# Tuning an antibody against a SoFic-like C-terminal domain

An aspartate stands out on this target's binding surface, a negative charge on a helix lined with histidines and arginines. The target is a bacterial adenylyltransferase SoFic-like C-terminal domain-containing protein, possibly just one domain of it, and the binder is an antibody Fv. Every structure and every effect on binding described here is computed, not measured.

Target: MLEGISQTAQQTIDLIGQIRELMQHTKHRMRDECPKIYRQELLNNLFNHPYTKIEFVMEDLAVSRITATKYLDELASIGLLDKTKVGRSNFYINTPLMALFLERA

Starting Fv: VH: EVKLQQSGAELVKPGASVKLSCTASGFTFRNSSIHWVKQRPGQGLEWIGRINPVSRNAKYDPKFQGKATITVDMYSNIAYLRLTSLTSEDTAVYYCGRTGIYYPLDLWGAGTTVTVSS VL: DIELTQSPSSVPVTLGESVSISCRSSTSLFLGDGNGSLYWFLQRPGQSPQLLIYYASNRFSGVSDRFSGSGSGTDFTLRISRVEAGDFGVYYCLQRFDGLYTFGSGTKLEIK

The predicted pose of the binder on its target:
């Protein structure tokens, strides 16, 4: 029992560390390749869930739909997000982050 | 395994054009940008430019504007470098490299030698 | 355009000794978290370049702890302790601000 709990706790600590490392690398790449759109709030939005969408960015950053779309499309254009249509909505997948969570499944 | 395979050596005449290829194995271009780097004999590395495969957005060092064109075929996982109006200054080894999310240029091809000879 | 100036251009070194290589940027590469946006590569004779150091001071996977990077802002240093035969070649610094990559002029490490 205690060994099983300790192993699960260590796996969670490892995942948190991997997410922090990915976030650090994403931050640096945004600042290097998209400095004009980089904001800490945008980076935070990309890591709230393994996906984001225009409405989330509008809310989190308090920007127009046009501006939110511009930000997400630019991030997709440099390969940080995968733009995918689900029904009538566009979703922007943080694929490396999604992969970290799916490893746990 | 993950690698970049570059096309073979080219011997070309001044004024001609050449198109070099760089094929990804073990990964797809979708999450990467593909870069081209020039190295003349006995000289340092010169960054030519890169392409983002999804957007097909290319960015170049100003010195190579008009000289180099970078394109990509995502279905075949091949990136291309086209060089035009070749001169002896274009005689060099041309490397392709990958930049992913984590590290810049963490994977390189073996290079393609282009020799411009009259 | 950001320029990267490396010094020295060449340095002869005896096996087992330590050496430092300098890279100076024409503009600050500071990232705001104590790191610099500067990278180091080694190109051994007849080989493609390989990444050694990222964010000024972090060793890439598989890189010996004999290599250490330091610096921030405009001045960066790569130190190689206990130089081995496999360390000879040309060292390049790299920056990528605004998506424009620039290599430094290169520093050749050669046997004395």
């Amino acid at each position: 029992m205690l060994e099983g709990i300790s192993q699960t706790a260590q796996q969670t600590i490892d995942l948190i560390g991997q997410i922090r490392e990915l976030m650090q690398h994403t931050k640096h790449r945004m600042r290097d390749e998209c400095p004009k759109i980089y904001r800490q709030e945008l980076l935070n939005n990309l890591f709230n869930h393994p996906y984001t969408k225009i409405e989330f960015v509008m809310e989190d950053l308090a920007v127009s739909r046009i501006t939110a779309t511009k930000y997400l499309d630019e991030l997709a254009s440099i390969g940080l997000l995968d733009k995918t249509k689900v029904g009538r909505s566009n979703f922007y997948i943080n694929t490396p982050l999604m992969a970290l969570f799916l490893e746990r499944a | 395994e993950v690698k970049l395979q570059q096309s073979g050596a080219e011997l070309v005449k001044p004024g001609a054009s050449v198109k070099l290829s760089c094929t990804a194995s073990g990964f797809t271009f979708r999450n990467s940008s593909i870069h081209w780097v020039k190295q003349r004999p006995g000289q340092g590395l010169e960054w030519i430019g890169r392409i983002n495969p999804v957007s097909r957005n290319a960015k170049y060092d100003p010195k190579f504007q008009g000289k180099a064109t970078i394109t990509v075929d995502m279905y075949s996982n091949i990136a291309y470098l086209r060089l035009t109006s070749l001169t002896s200054e274009d005689t060099a080894v041309y490397y392709c490299g990958r930049t992913g999310i984590y590290y810049p240029l963490d994977l390189w091809g073996a290079g393609t030698t282009v020799t411009v000879s009259s | 355009d950001i320029e990267l100036t490396q010094s020295p251009s060449s340095v002869p070194v005896t096996l087992g000794e330590s050496v430092s290589i300098s890279c100076r940027s024409s503009t600050s590469l500071f990232l705001g978290d104590g790191n610099g946006s500067l990278y180091w590569f080694l190109q051994r004779p007849g080989q493609s370049p390989q990444l050694l150091i990222y964010y000024a001071s972090n060793r890439f996977s598989g890189v010996s702890d004999r290599f250490s990077g330091s610096g921030s802002g405009t001045d960066f240093t790569l130190r190689i302790s206990r130089v081995e035969a496999g360390d000879f070649g040309v060292y390049y610094c790299l920056q990528r601000f605004d998506g424009l990559y620039t290599f430094g002029s290169g520093t050749k490490l050669e046997i004395k």

Numbering runs sequentially along each chain, and antibody residues are labelled heavy or light. At the start, the light chain surrounds that aspartate, target D32, while heavy CDR-H3 lies against target H25, R29, L80 and P96. Each variant is built on the best design so far, called the parent, and compared with it.

## 1. Heavy Y103V with light F97N/D98S

The heavy Y103V, light F97N/D98S variant is predicted to bind the target less avidly than the parent. In the parent, heavy Y103 in CDR-H3 rests on target H25. In CDR-L3, light F97 grazes target D32, while light D98 makes a backbone hydrogen bond with D32 and lies against P35. The variant has no reliable pose, so the cost of removing two aromatic rings is only a guess. The parent stays.

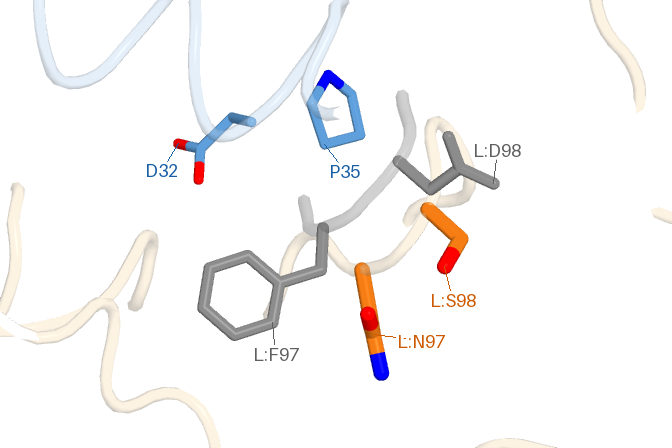
Light F97N/D98S laid onto the parent's pose near target D32 and P35, with old side chains gray, new ones orange and target residues blue. The close-ups each come from a single predicted structure, whose polar contacts are dashed; the description keeps to bonds found in a majority of the models.

## 2. Heavy R30T/G100E with light R96K

Put simply, heavy R30T/G100E with light R96K is predicted to make this binder stick far less tightly. Heavy R30 in CDR-H1 and light R96 in CDR-L3 normally form salt bridges with target D82 and D32, respectively. Heavy G100 in CDR-H3 hydrogen-bonds to target R29 through its backbone, where a side chain might not fit. No convincing pose emerges to separate these effects, and the mutations are dropped.

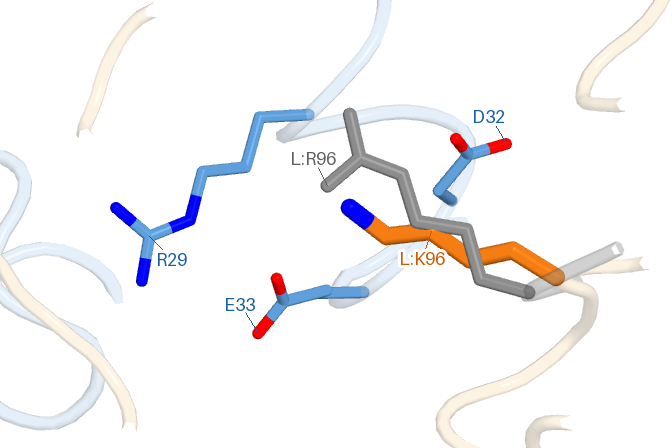
Light R96K overlaid on the parent's pose, beside target R29, D32 and E33.

## 3. Light S37R/Y39S/F97Y

With light S37R/Y39S/F97Y, this binder is expected to grip the target much worse. Light S37 in CDR-L1 hydrogen-bonds to target D32 in the parent, and light Y39 and F97 brush the same residue. Arginine looks a natural partner for aspartate, but may be too long to replace a serine already within reach. The pose is too uncertain to confirm this, and the parent is kept.

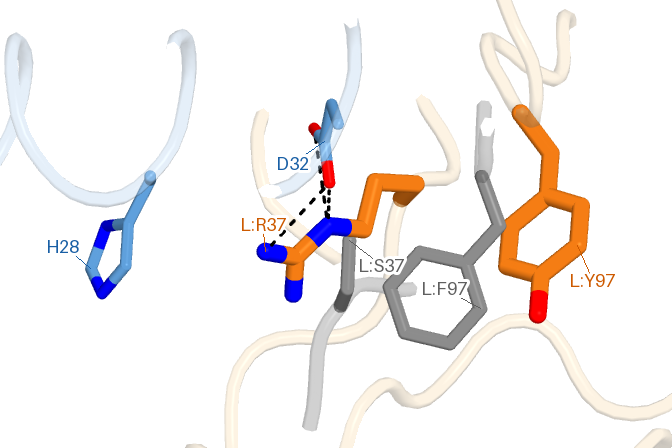
Light S37R and F97Y near target H28 and D32.

## 4. Heavy Y103F with light S37K/R96T

The heavy Y103F, light S37K/R96T variant is expected to bind less avidly than the parent. Phenylalanine retains the ring that meets target H25, but both light mutations replace polar partners of target D32. The new lysine may not make up for the lost arginine, though the variant cannot be placed with confidence. It is set aside.

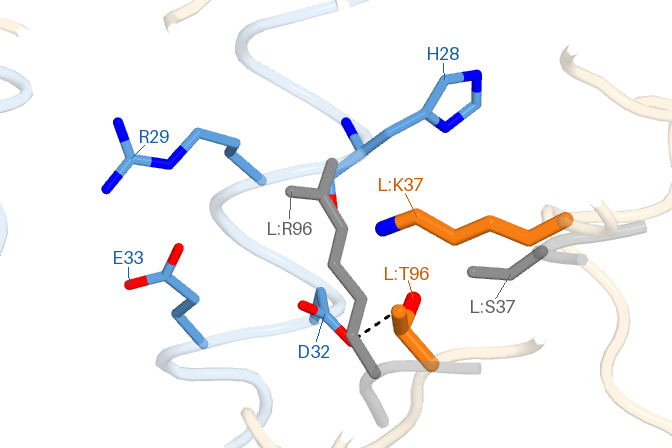
Light S37K and R96T with target H28, R29, D32 and E33.

## 5. Light Y55W/R96Q

Light Y55W/R96Q is predicted to make the binder stick less tightly. Light Y55 in CDR-L2 lies against target H25 and H28 and hydrogen-bonds to H25. Tryptophan is bulkier and lacks that hydroxyl, while glutamine cannot form the salt bridge from light R96 to target D32. Either could matter, as the pose is unresolved. Neither is kept.

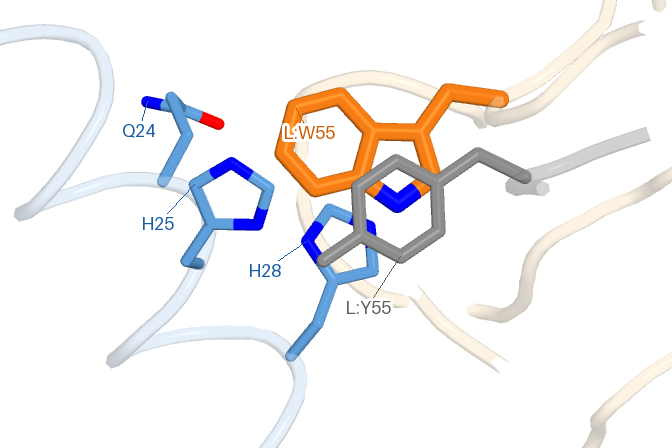
Light Y55W beside target Q24, H25 and H28.

## 6. Light R96K

With light R96K alone, the modelled grip is worse. The parent's arginine both presses against target D32 and pairs with its charge. Lysine keeps the charge, yet gives no dependable pose, suggesting that the flat shape or hydrogen-bond geometry of arginine matters here. The drop is smaller than in variant 2, so the heavy mutations probably added to that loss. The parent stands.

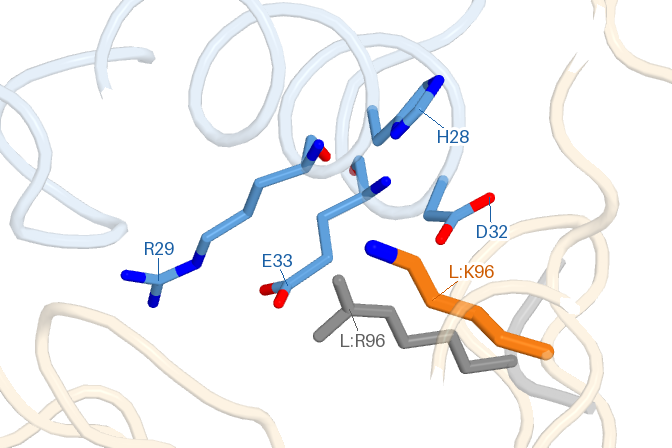
Light R96K superimposed on the parent's pose, with target H28, R29, D32 and E33.

## 7. Heavy R30H with light S37T/Y39S

The heavy R30H, light S37T/Y39S variant is predicted to bind less avidly than the parent. Histidine is shorter than arginine and mostly neutral, so it is unlikely to preserve the salt bridge to target D82. Beside target D32, threonine adds a branch and serine replaces a large ring. Without a trustworthy pose the cause stays open, and the variant is discarded.

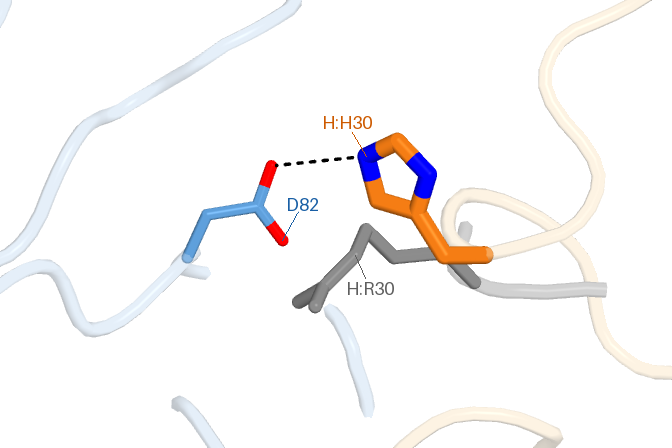
Heavy R30H and target D82.

## 8. Heavy I101L

Put simply, heavy I101L is predicted to make this binder stick more tightly. The CDR-H3 isoleucine sits on target L80 and P96, whereas leucine meets H25, R29 and P96. Moving the branch farther from the backbone plausibly lets this hydrophobic side chain settle differently.

The whole pose shifts. Heavy N31 gains a backbone hydrogen bond to target R29, and heavy R50 bonds to the backbone of target D32 and forms a salt bridge with E33. Hydrogen bonds from heavy S55, light L31 and light D33 to target S77, R31 and H28, respectively, are lost. This variant becomes the parent.

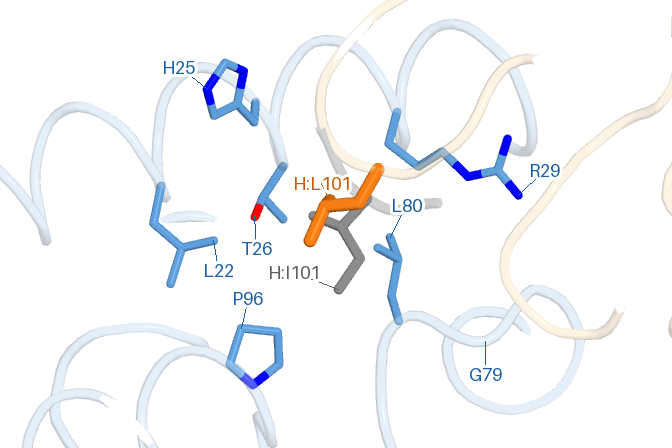
Heavy I101L among target L22, H25, R29, L80 and P96.

## 9. Light G34D/R96H/D98E

With light G34D/R96H/D98E, the binder is expected to grip the target better. In CDR-L1, a glycine that only skims target Q24 becomes an aspartate hydrogen-bonded to Q24 and H28, both able to donate to a carboxylate. Light H96 gives up the salt bridge but lies against target D32. Light E98 finds no lasting partner, where the aspartate had only a faint contact with target R31.

Heavy N52 and G100 gain backbone-mediated bonds to target I78 and H25, respectively, while heavy R50 loses its salt bridge to target E33. No one mutation can take the credit, but the light R96 salt bridge is evidently dispensable in this setting. All three are carried forward.

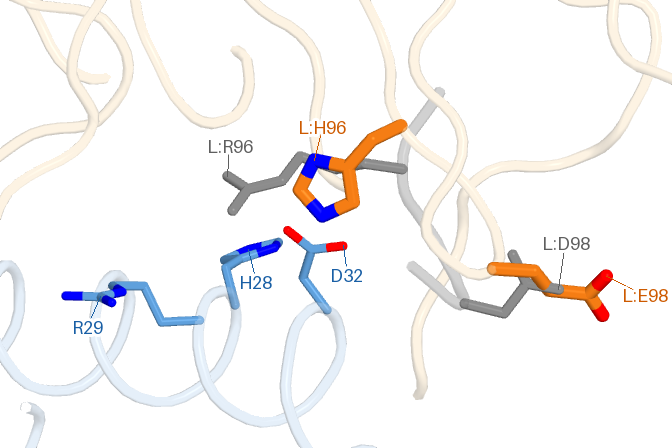
Light R96H and D98E near target H28, R29 and D32.

## 10. Light L31D/G99R

The light L31D/G99R variant is predicted to bind more avidly than the parent. In CDR-L1, leucine resting on target R31 gives way to an aspartate that forms a salt bridge with K27. In CDR-L3, glycine scarcely meets target D32, whereas arginine hydrogen-bonds to its backbone and lies along P35. Heavy R50 also closes onto target D32, and light N58 onto E21. Both charge matching and added reach may help, and the pair enters the parent.

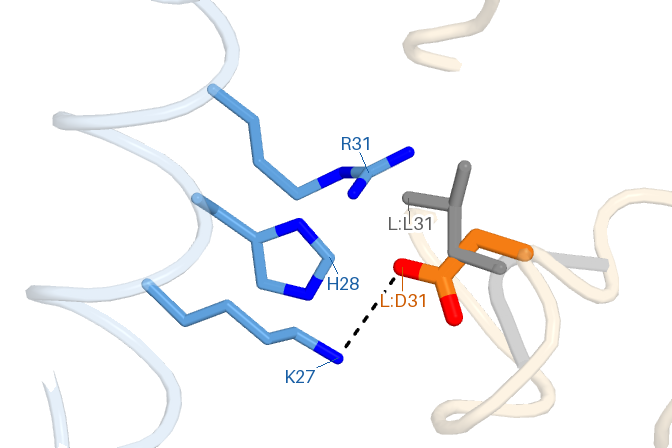
Light L31D with target K27, H28 and R31.

## 11. Light R99W

Light R99W is predicted to make the binder stick less tightly. Tryptophan only brushes target D32, losing arginine's backbone hydrogen bond and its contact with P35. The bond from light S37 to target H28 goes too, along with the new packing by heavy R50 and light N58. A flexible donor seems to suit this spot better than a large rigid ring, so arginine stays.

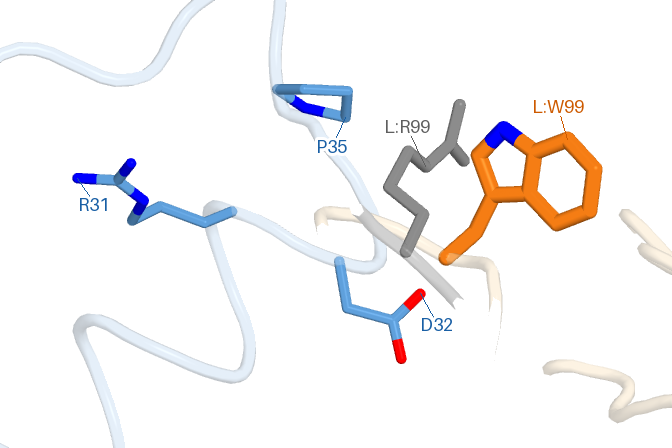
Light R99W beside target R31, D32 and P35.

## 12. Heavy R30V/Y102A

With heavy R30V/Y102A, the predicted grip is worse. Heavy R30 by now only skirts target A76, I78 and G79, and valine is similarly peripheral. Heavy Y102 in CDR-H3 rests on target P96, while alanine merely grazes L22 and H25. Heavy R50 also stops pressing on target D32. Lost packing may be responsible, but the two mutations cannot be separated. The parent is unchanged.

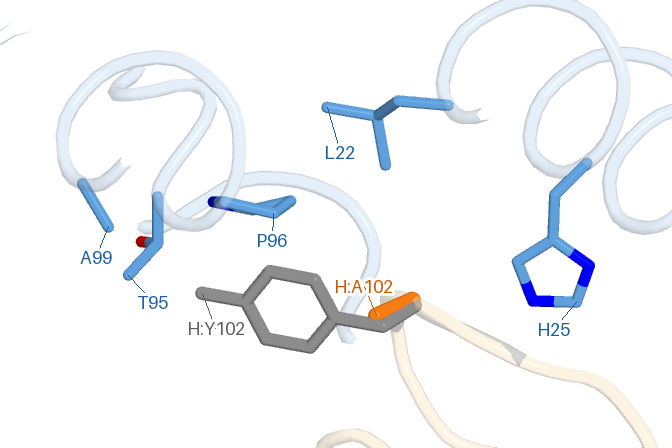
Heavy Y102A near target L22, H25 and P96.

## 13. Heavy R30Y/N31W/R50Y

The heavy R30Y/N31W/R50Y variant is expected to bind far less avidly than the parent. Heavy Y30 has no stable contact, and heavy W31 trades a backbone bond to target R29 for packing on T95. In CDR-H2, heavy R50 grips target D32 by a salt bridge, a backbone bond and packing, but tyrosine offers only hydrogen bonding. CDR-H3 also loses contacts with target R29 and L80. New packing elsewhere apparently cannot repay these losses, and the variant is dropped.

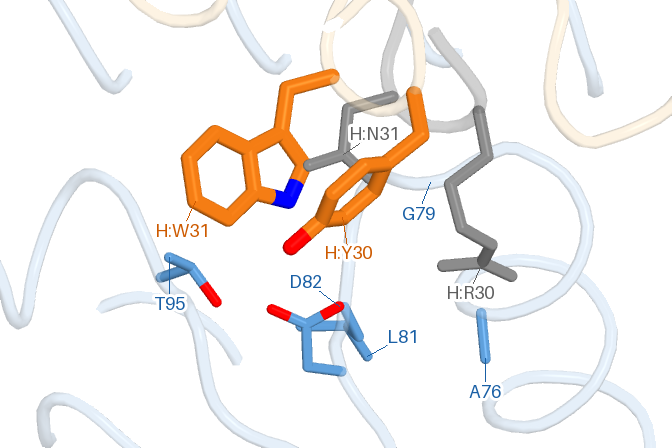
Heavy R30Y and N31W near target A76, G79, D82 and T95.

## 14. Heavy V54T/G100L/L101Y

Put simply, heavy V54T/G100L/L101Y is expected to make this binder stick much less tightly. In the parent, heavy V54 in CDR-H2 touches target S77, heavy G100 bonds through its backbone to target H25 and R29, and heavy L101 now sits on target L80 and P96. Enlarging neighbouring CDR-H3 residues may crowd this close approach, although there is no credible pose to show it. The parent is retained.

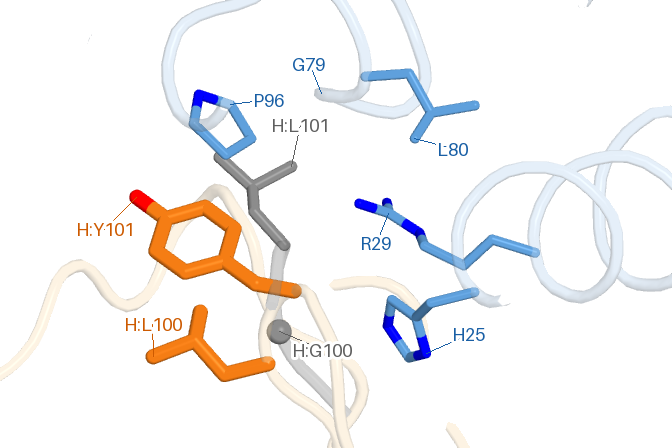
Heavy G100L and L101Y with target H25, R29, L80 and P96.

## 15. Light S37G/Y54V

With light S37G/Y54V, the modelled grip is far worse. Each mutation removes a hydrogen-bonding hydroxyl: light S37 bonds to target H28, and framework residue light Y54 to target E21. Glycine hardly reaches H28, and valine makes no consistent contact. Heavy N31, S33 and R50 also lose hydrogen bonds, suggesting that the hydroxyls help position the whole Fv. Both original residues stay.

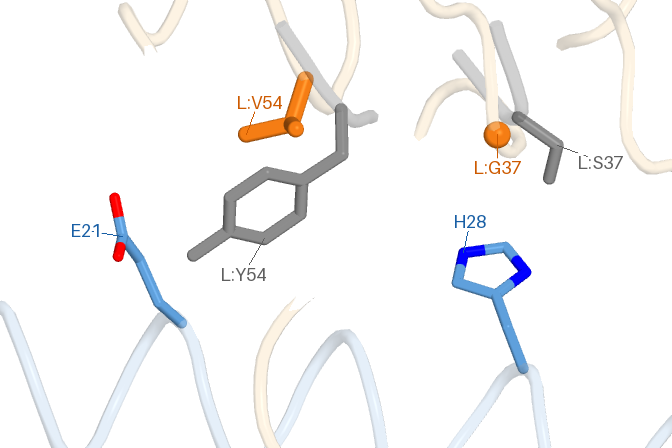
Light S37G and Y54V with target E21 and H28.

## 16. Heavy Y102T

The heavy Y102T variant is predicted to bind about as well as the parent. Threonine gives up tyrosine's packing on target P96 and only lightly touches L22, H25 and P96. Meanwhile heavy S33 gains a hydrogen bond to target R29, which may compensate. The ring thus appears optional, but with no predicted gain the parent keeps it.

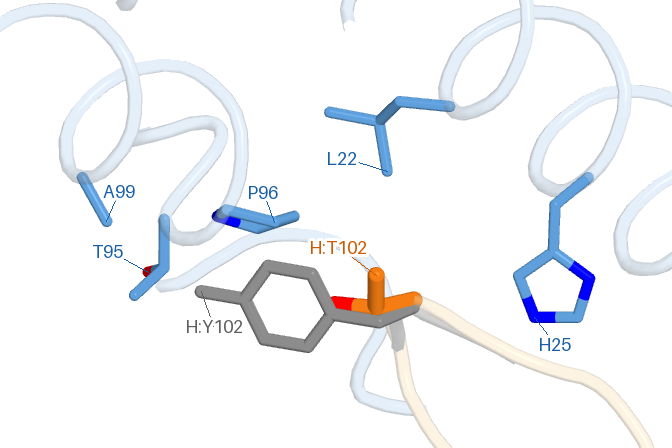
Heavy Y102T beside target L22, H25 and P96.

## 17. Heavy S55Y with light Y55F/R99H

Heavy S55Y with light Y55F/R99H is predicted to make the binder stick less tightly. In CDR-H2, a serine at the fringe of target S77 and I78 becomes a tyrosine that lies against C34, E74 and I78 and hydrogen-bonds to E74. Light F55 keeps its packing on target Q24, H25 and H28 but loses the bond to H25. Light H99 engages target D32 closely but leaves P35. Heavy N52 also releases target I78. The losses seem to outweigh the new contacts, and nothing is carried forward.

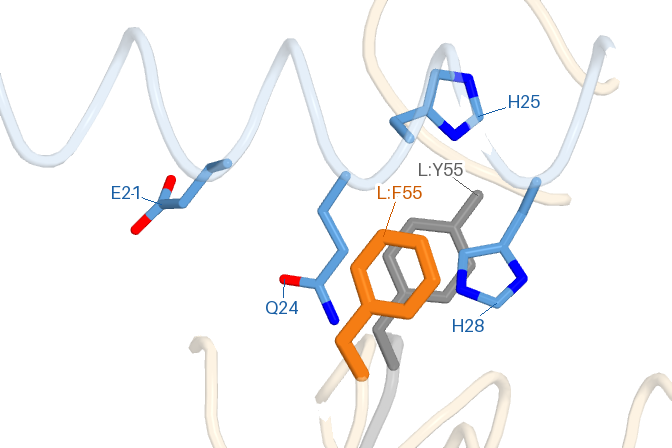
Light Y55F with target E21, Q24, H25 and H28.

## 18. Heavy Y102P

With heavy Y102P, this binder is expected to grip the target far worse. Proline leaves target P96 and only skims L22 and H25, while heavy T99 loses its packing on target R29. Since threonine is tolerated, the missing ring is an unlikely explanation. More probably, proline's restricted backbone and absent amide hydrogen disturb CDR-H3. Tyrosine stays.

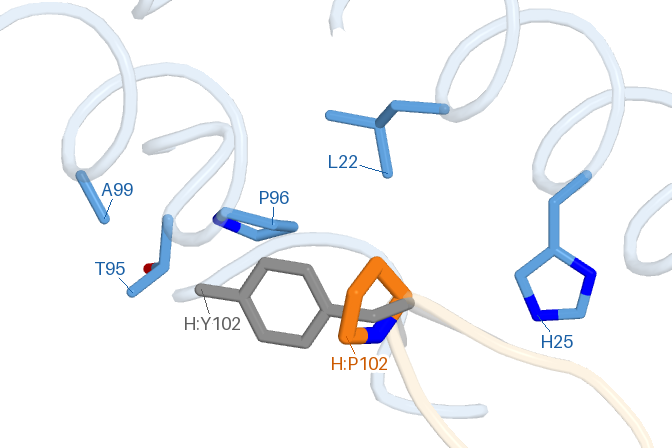
Heavy Y102P near target L22, H25 and P96.

## What this target wants from a binder

The best design is variant 10, which combines heavy I101L with light L31D/G34D/R96H/D98E/G99R. It has a confidently modelled interface and is predicted to bind far better than the starting Fv.

Final Fv: VH: EVKLQQSGAELVKPGASVKLSCTASGFTFRNSSIHWVKQRPGQGLEWIGRINPVSRNAKYDPKFQGKATITVDMYSNIAYLRLTSLTSEDTAVYYCGRTGLYYPLDLWGAGTTVTVSS VL: DIELTQSPSSVPVTLGESVSISCRSSTSLFDGDDNGSLYWFLQRPGQSPQLLIYYASNRFSGVSDRFSGSGSGTDFTLRISRVEAGDFGVYYCLQHFERLYTFGSGTKLEIK

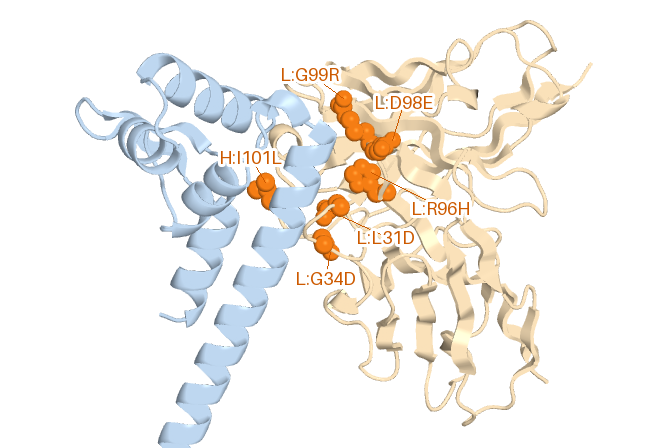
The final complex, with the target pale blue, the binder pale orange and side chains that differ from the start as orange spheres.

The predictions favor matching each part of the site with its own chemistry. Acidic residues at light 31, 33 and 34 form salt bridges with target K27, and light D34 also bonds to target Q24 and H28. Around target D32, the predictions favor arginines at heavy 50 and light 99, with histidine packing at light 96. Hydroxyls at light S37, Y54 and Y55 serve target H28, E21 and H25, respectively. In CDR-H3, glycine at heavy 100 lets the backbone approach target H25 and R29, and leucine at heavy 101 covers target L80 and P96. Heavy 102 accepts tyrosine or threonine.

The clearest things to avoid, each tested alone, are proline at heavy 102, tryptophan at light 99 and, in the starting design, lysine at light 96. Evidence from combined mutations also argues against stripping the light chain's hydroxyls, replacing heavy R50 with an aromatic residue, or adding bulk at heavy 100 and 101.